Side-chain swaps in a nanobody against nitrogen regulatory protein P-II

Target, nitrogen regulatory protein P-II: MHHRKRIEIVVERVRADDVTDLLDRLGATGWTILPVLSGRGRRGVRLGGDLSGVLDNVVIVCIASEAVTARVLDASDELLGARPAIVSITDCTVLRADHF

Starting nanobody, numbered sequentially along its chain: EVQLVESGGGLVQAGGSLRLFCAASGFTFSEYLMAWLRQAPGKRREWVADISTTGELNYADSVKDRFTISRDNAKNTVSLQMNSLKPEDTAIYFCARFYLGPTIILTKPDPENKYWGQGTQVTVSS

In silico complex, binder last:
């Protein structure tokens, strides 16, 4: 059992490649992009797959060391600029430390 | 009041050594990842070395095998031993802290999760 951080980044789909490129530069060993079927925020319900596709959100999941996580926090200005985004970080336990 | 105070910088010839110190106060030191970052004139701040809450070490490739980071949780200090210094190492060096958990949720940048000191100048002459 090994302690790691689970980083979840909710962003608009059009930003996903910029975010995964950043994670790669910061030393992340991997990430997963999950589509969002629907969501509700302070401005109401959003449905994925709208006509533009540009408004769709994705969730980018990255399991990372403390070091990579600190670099993500250091880069938070780039992640959390003028466009909507949510960064959440929680503790997790992994079975195989050498993959993360 | 949170404080990170760097010291130990100076002028040194290429091939020389310096040891930087960071004195921390105003927070629970053992709960933070500690890092050294540096910024040369006209360049972006770059990550040099870090030491996790559990003592795991990481180094930038450019300083690996020449620099050593360490922390002393009893004295609330972080140090950076810099050997075999090169002119390319010339920069202002900053001590930084990062709070990583157990849970963080951000919708905008949050300076409380990160903090830097004022920095100490390292100049390496050829």
């Amino acid at each position: 059992m090994h302690h790691r951080k689970r980083i979840e980044i909710v962003v608009e789909r059009v930003r996903a490649d910029d975010v995964t490129d950043l994670l790669d530069r910061l030393g992340a060993t991997g990430w997963t992009i999950l589509p969002v079927l629907s969501g509700r925020g302070r401005r109401g319900v959003r449905l994925g797959g709208d006509l533009s596709g540009v408004l769709d959100n994705v969730v980018i999941v990255c399991i990372a060391s403390e070091a990579v996580t600190a670099r993500v926090l250091d880069a938070s200005d780039e992640l959390l600029g003028a466009r909507p985004a949510i960064v959440s970080i929680t503790d997790c336990t992994v079975l195989r430390a050498d993959h993360f | 009041e949170v404080q990170l105070v760097e010291s130990g910088g100076g002028l040194v010839q290429a091939g020389g050594s310096l040891r930087l110190f960071c004195a921390a106060s105003g927070f629970t030191f053992s709960e933070y990842l500690m890092a050294w970052l540096r910024q040369a004139p006209g360049k972006r701040r770059e990550w040099v070395a870090d030491i996790s809450t559990t003592g795991e070490l990481n180094y930038a490739d450019s300083v690996k095998d020449r620099f050593t980071i360490s922390r002393d949780n009893a004295k609330n200090t972080v140090s950076l031993q810099m050997n075999s210094l090169k002119p390319e190492d010339t920069a202002i060096y900053f001590c930084a802290r990062f709070y990583l958990g157990p849970t963080i949720i951000l919708t905008k940048p949050d300076p409380e999760n990160k903090y830097w000191g004022q920095g100490t100048q390292v100049t390496v002459s050829s």

All structures and binding effects were computed rather than measured, and could be mistaken.

Variant 1. K114T replaced a CDR3 lysine that hydrogen-bonded to the backbone of target L73 and D74. The swap amounted to a neutral change in predicted binding. Threonine rested against target L73 instead, perhaps offsetting the lost bonds. The starting design remained the incumbent, the best design so far and the basis for the next variant.

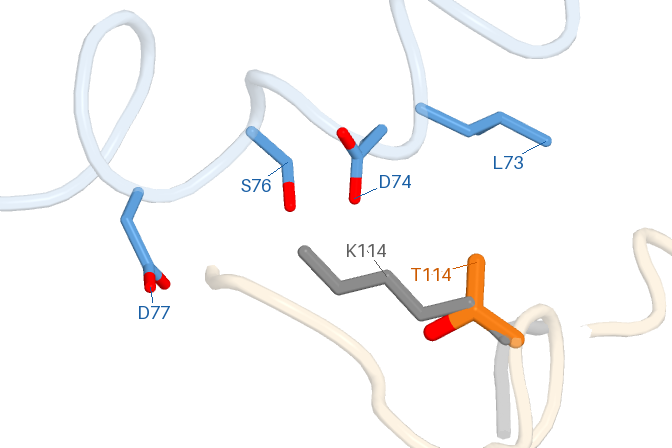
K114T, with the old side chain in gray, the new one in orange, and target L73, D74, S76 and D77 in blue. Here and below, any dashes link polar atoms that lie close in one sampled model; some don't hold up in repeat predictions, and the text doesn't count them.

Variant 2. S52A+N58S altered CDR2, where S52 lay against target E66 and N58 grazed target A67 and R71. The pair left the nanobody a stronger predicted binder and was carried forward. Alanine kept the contact with target E66, and serine hydrogen-bonded to target R71. That bond may have helped, although neither swap was tested alone.

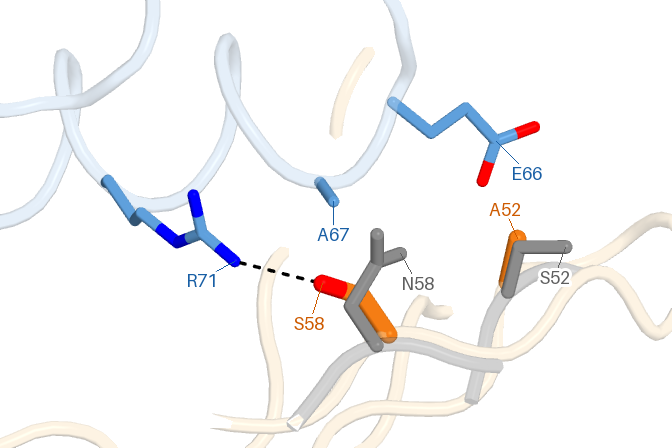
S52A+N58S beside target E66, A67 and R71.

Variant 3. A52D changed the new CDR2 alanine, which touched target E66. In this binder, the swap reduced predicted binding. Aspartate still contacted target E66, but brought two negative charges together, and their repulsion was the likely cost.

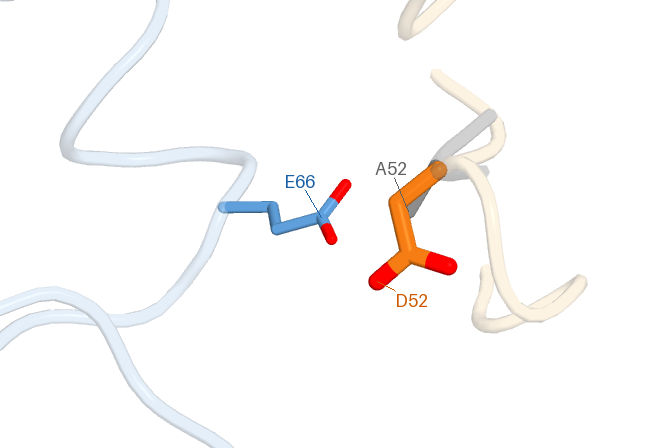
A52D next to target E66.

Variant 4. T53S+S58G involved two CDR2 residues: T53 sat against target E66 and hydrogen-bonded to it through both backbone and side chain, while S58 bonded to target R71. Given these swaps, the nanobody was predicted to bind worse. Serine only brushed target E66, glycine had no stable contact, and framework W47 lost a hydrogen bond to target D74. The thinner polar network along the target helix probably accounted for the decline.

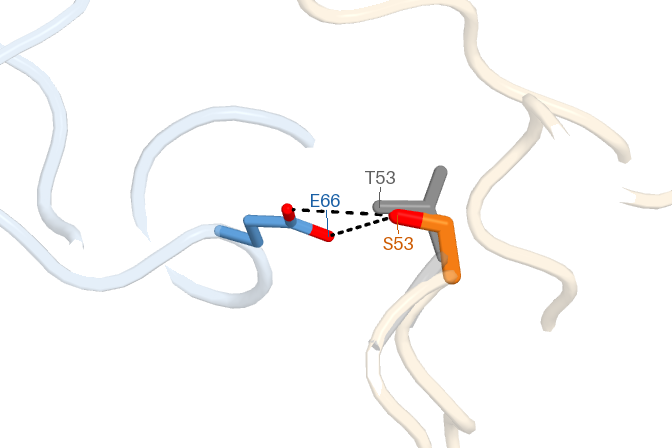
T53S with target E66.

Variant 5. L33N replaced the CDR1 leucine resting on target E66 and A70. It was expected to weaken binding greatly. No reliable bound arrangement emerged, so new contacts could not be assigned. A polar amide was plausibly a poor substitute for leucine against the methyl group of target A70.

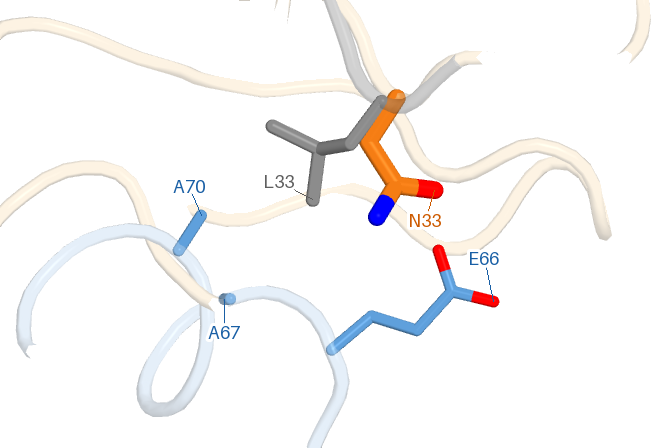
L33N overlaid on the earlier design's pose, with target E66, A67 and A70.

Variant 6. I104D changed a CDR3 residue that lay against target I89 and paired with it backbone to backbone. This swap in the binder was expected to lower affinity. Aspartate merely skimmed target V87 and S88. Binder T103 took over the pairing with target I89, while binder P102 and L106 lost their backbone bonds to target D91 and V87. A charge on this nonpolar surface apparently displaced CDR3 along the target strand.

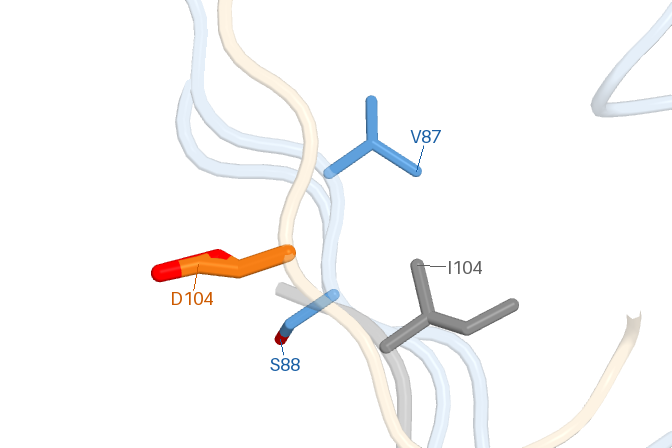
I104D near target V87 and S88, with the old binder overlaid on the new pose.

Variant 7. T107G removed a CDR3 side chain in light contact with target L80, A85 and I86. It counted as a downgrade to modelled binding. Glycine made a backbone bond to target A85, and binder T103 and I105 paired with target I89 and V87, but binder P102 and I104 lost their backbone bonds. The added flexibility may have let the loop slip into a less favorable alignment.

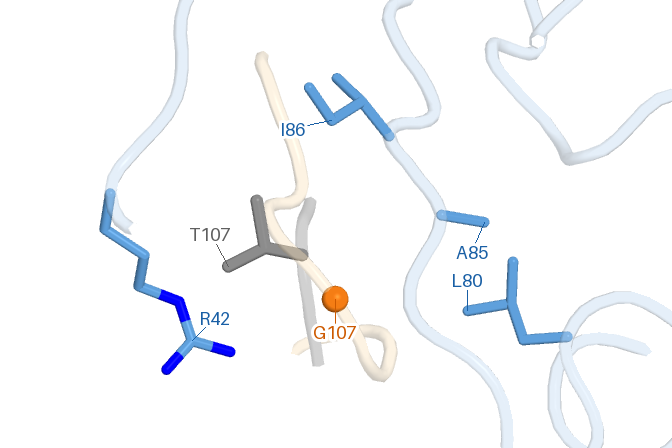
T107G among target R42, L80, A85 and I86.

Variant 8. P102T replaced the CDR3 proline whose backbone bonded to that of target D91. The swap left a weaker predicted binder. Threonine lacked that bond and only grazed target I89, suggesting that the rigid proline ring had held the backbone in position for pairing.

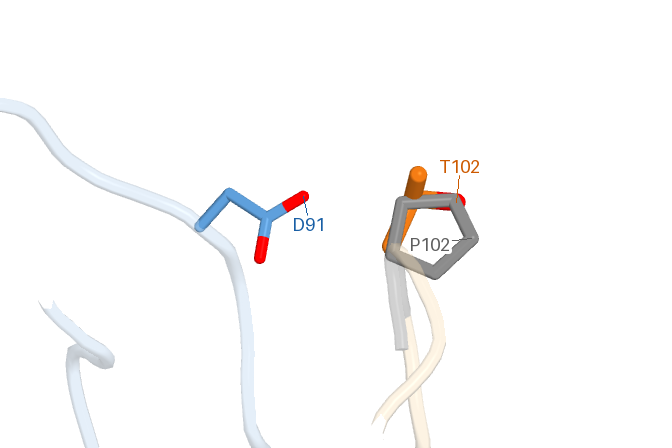
P102T with target D91.

Variant 9. A52H+L100N changed the CDR2 alanine beside target E66 and a CDR3 leucine that covered target E66, T69 and A70 while its backbone bonded to target K5. In this binder, the pair sharply reduced predicted binding. The complex could not be placed with confidence. Crowding by histidine or loss of the leucine's nonpolar surface could each have contributed.

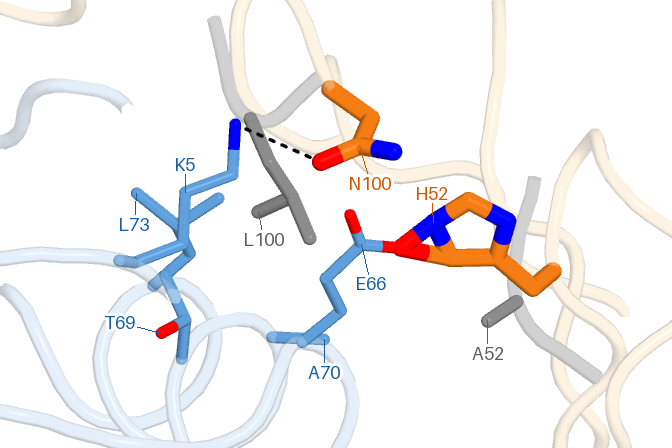
A52H+L100N with target K5, E66, T69, A70 and L73.

Variant 10. T107S trimmed the CDR3 threonine that skirted target L80, A85 and I86. With this swap, the nanobody was predicted to bind about as well, and the incumbent was unchanged. Serine made the same faint contacts, so the threonine methyl group seemed dispensable, although removing the whole side chain had been costly.

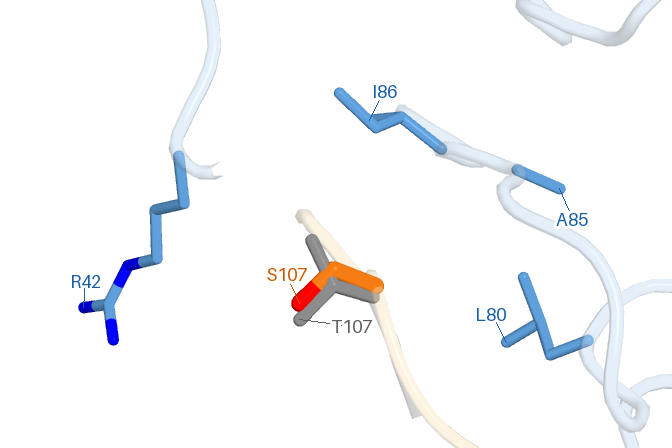
T107S among target R42, L80, A85 and I86.

Variant 11. I104V+I105V shortened two CDR3 residues: I104 touched and paired with target I89, and I105 lightly contacted target I86, V87 and S88. The pair was expected to improve binding, and this variant became the incumbent. Both valines kept the earlier contacts, along with the β-branched shape that suits a strand. The contacts did not explain the gain.

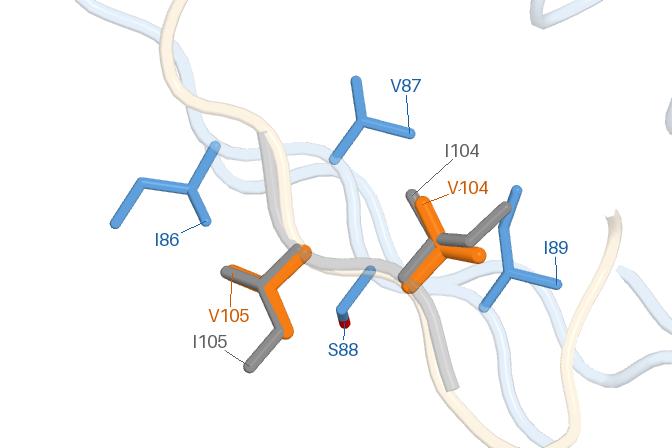
I104V+I105V along target I86, V87, S88 and I89.

Variant 12. S58E+L106I replaced the CDR2 serine bonded to target R71 and the CDR3 leucine that leaned on target L80 and paired with the backbone of target V87. These swaps in the binder were expected to lower affinity. Glutamate touched target A67 and formed a salt bridge with target R71. Isoleucine kept the backbone bond, but its side chain met target V87 instead of L80, a change that may have outweighed the new bridge.

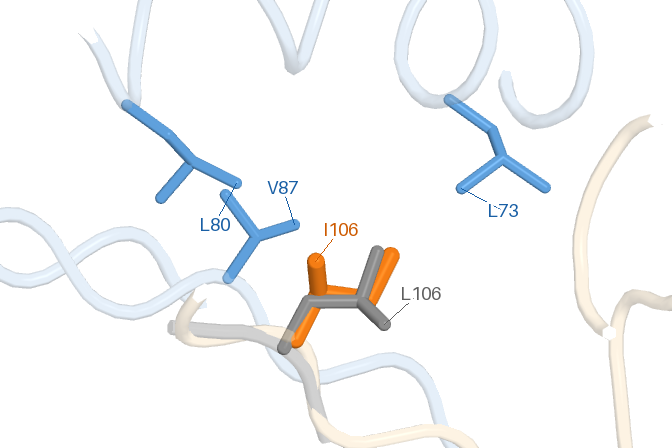
L106I with target L73, L80 and V87.

Variant 13. L33F+Y99H altered the CDR1 leucine on target E66 and A70 and a CDR3 tyrosine at the edge of target L73. Together they represented a predicted downgrade. Phenylalanine kept the leucine's contacts and reached target A67, which binder D50 ceased to touch, while histidine remained peripheral. The larger ring at binder position 33 may have crowded its neighbors, but the two effects were not separated.

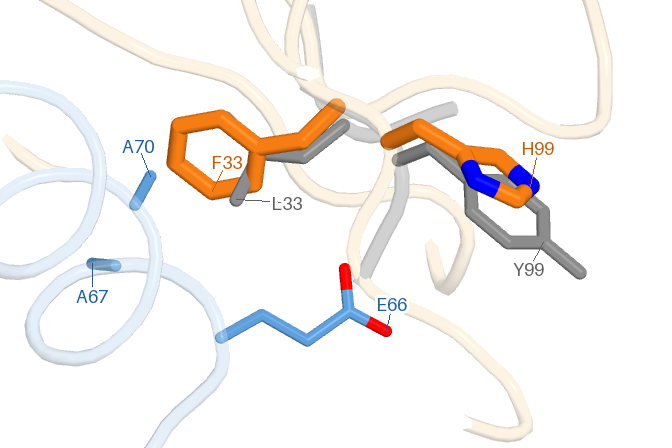
L33F+Y99H with target E66, A67 and A70.

Variant 14. A52D+P102S changed the CDR2 alanine against target E66 and the CDR3 proline paired with target D91. The swaps left a far weaker predicted binder. Aspartate again sat near the like charge of target E66, and serine lost the backbone bond. Binder W47 and L100 also lost contact with target D74 and A70, respectively, despite new contacts at target K5 and T90. Penalties like those in variants 3 and 8 probably combined.

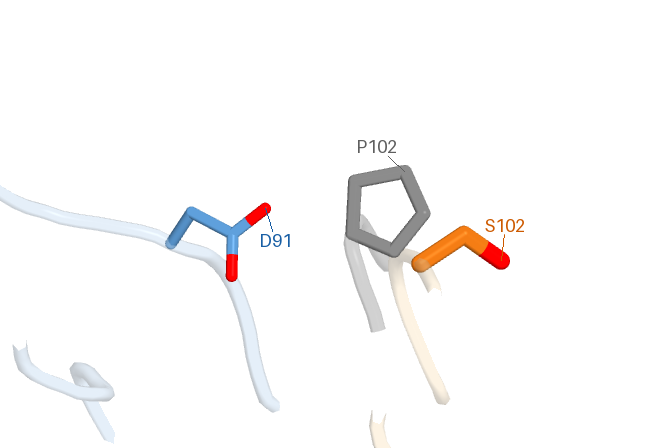
P102S with target D91.

Variant 15. L100M replaced the CDR3 leucine that contacted target E66, T69, A70 and L73 and bonded through its backbone to target K5. In this binder, the swap boosted computed binding and was carried forward. Methionine kept that bond and traded contact with target L73 for contact with K5, to which binder G101 added a backbone hydrogen bond. The longer, flexible side chain seemed to span the target's helix and strand better, even though binder S58 lost its bond to target R71 and binder D50 its contact with target A67.

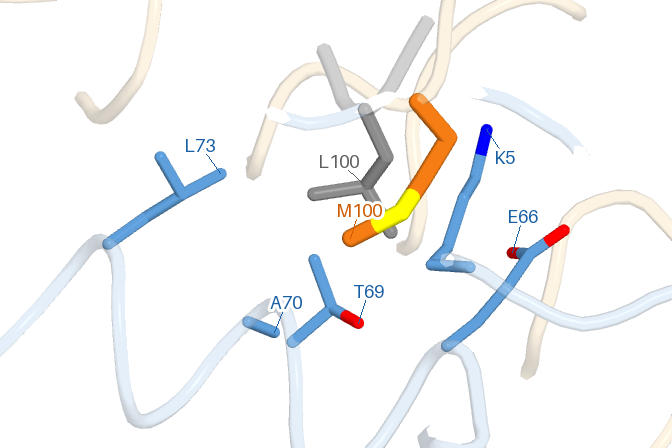
L100M among target K5, E66, T69, A70 and L73.

Variant 16. F98Q+V104L altered CDR3, where F98 lay across target A70, L73 and D74, and V104 touched and paired with target I89. Given both, the nanobody was predicted to bind much worse. Glutamine no longer reached target D74, and framework W47 lost contact with target A70. Leucine kept the valine's interactions and added target L73. Loss of the aromatic ring, loss of β-branching, or both could have been responsible.

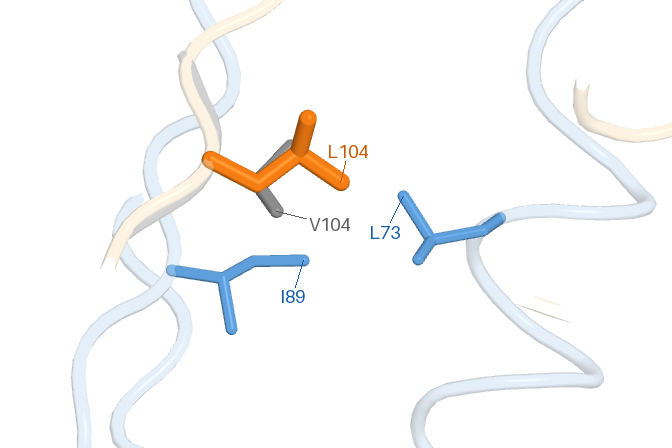
V104L with target L73 and I89.

Variant 17. Y99F+L106V changed the CDR3 tyrosine grazing target L73 and the CDR3 leucine that rested on target L80 and paired with target V87. The pair was expected to weaken binding. Phenylalanine stayed marginal and valine kept the backbone bond, but neither valine nor binder P109 reached target L80. Although binder S58 regained its bond to target R71, uncovering target L80 was a plausible cause, as in variant 12.

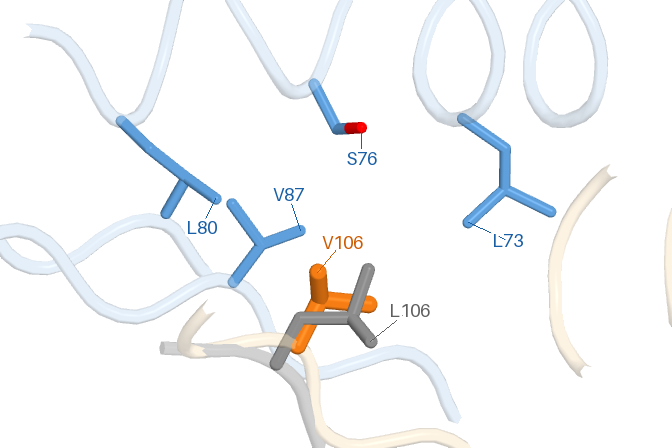
L106V with target L73, S76, L80 and V87.

Variant 18. M100L+N113Y replaced the CDR3 methionine lying on target K5, E66, T69 and A70 and a CDR3 asparagine that brushed target L73. These swaps in the binder were expected to lower affinity. Tyrosine settled against target L73, but leucine did not pack against target K5, and binder G101 lost its bond there. Reversing variant 15 probably explained the decline, with tyrosine unable to compensate.

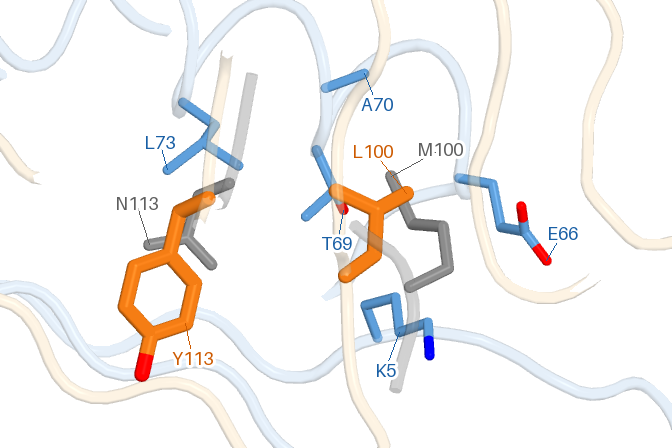
M100L+N113Y with target K5, E66, T69, A70 and L73.

Variant 19. V104Y+P109K changed the CDR3 valine paired with target I89 and the CDR3 proline against target D77 and L80. The combination amounted to a downgrade in predicted binding. Tyrosine kept the pairing and reached target L73, and lysine formed a salt bridge with target D77. However, neither lysine nor binder L106 touched target L80, a loss that may again have outweighed the additions.

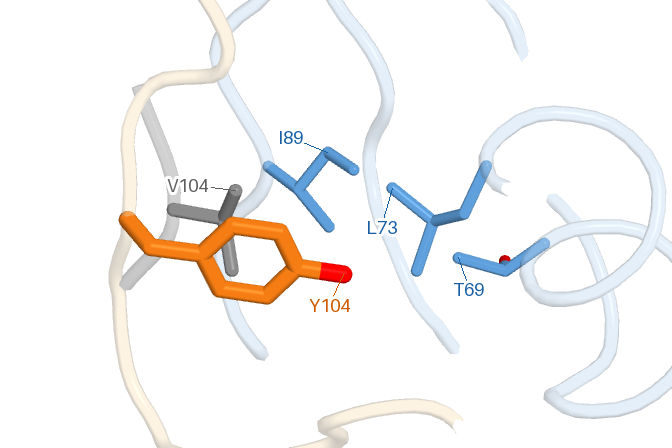
V104Y with target T69, L73 and I89.

The best design overall was variant 15, which carried S52A+N58S+L100M+I104V+I105V. It was predicted to bind far better than the starting nanobody, and its interface was modelled with confidence.

Final sequence: EVQLVESGGGLVQAGGSLRLFCAASGFTFSEYLMAWLRQAPGKRREWVADIATTGELSYADSVKDRFTISRDNAKNTVSLQMNSLKPEDTAIYFCARFYMGPTVVLTKPDPENKYWGQGTQVTVSS

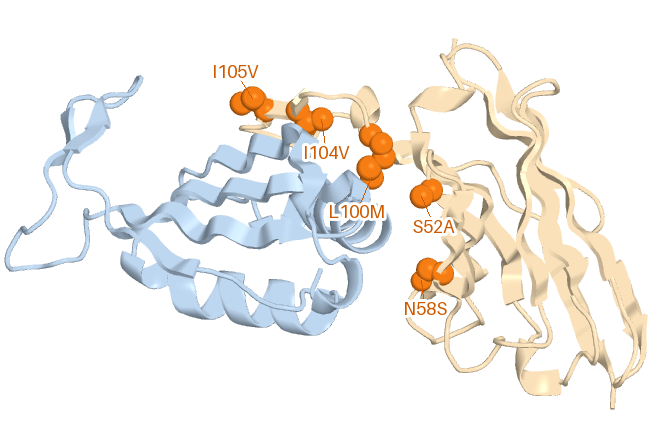
The final complex, with the target in pale blue, the binder in pale orange, and side chains that differ from the start as orange spheres.

Along the target helix, the predictions favored nonpolar cover from binder L33, W47 and F98 around target A70, flanked by hydrogen bonds from binder T53 to target E66 and a salt bridge from binder D50 to target R71. They favored a small, uncharged residue at binder position 52, and methionine at position 100 to reach target K5. Along the target strand, they favored backbone pairing of binder P102, V104 and L106 with target D91, I89 and V87. The preferred binder residues there were proline at 102, small β-branched side chains at 104 and 105, and L106 with P109 to cover target L80. Binder positions 107 and 114 tolerated serine and threonine, respectively.

The predictions disfavored aspartate at binder position 52 or 104, asparagine at 33, glycine at 107 and replacement of P102. Variants that lost the aromatic ring of binder F98 or reduced contact with target L80 also fared worse, although each carried two swaps. New salt bridges did not rescue the variants that gave up contact with target L80.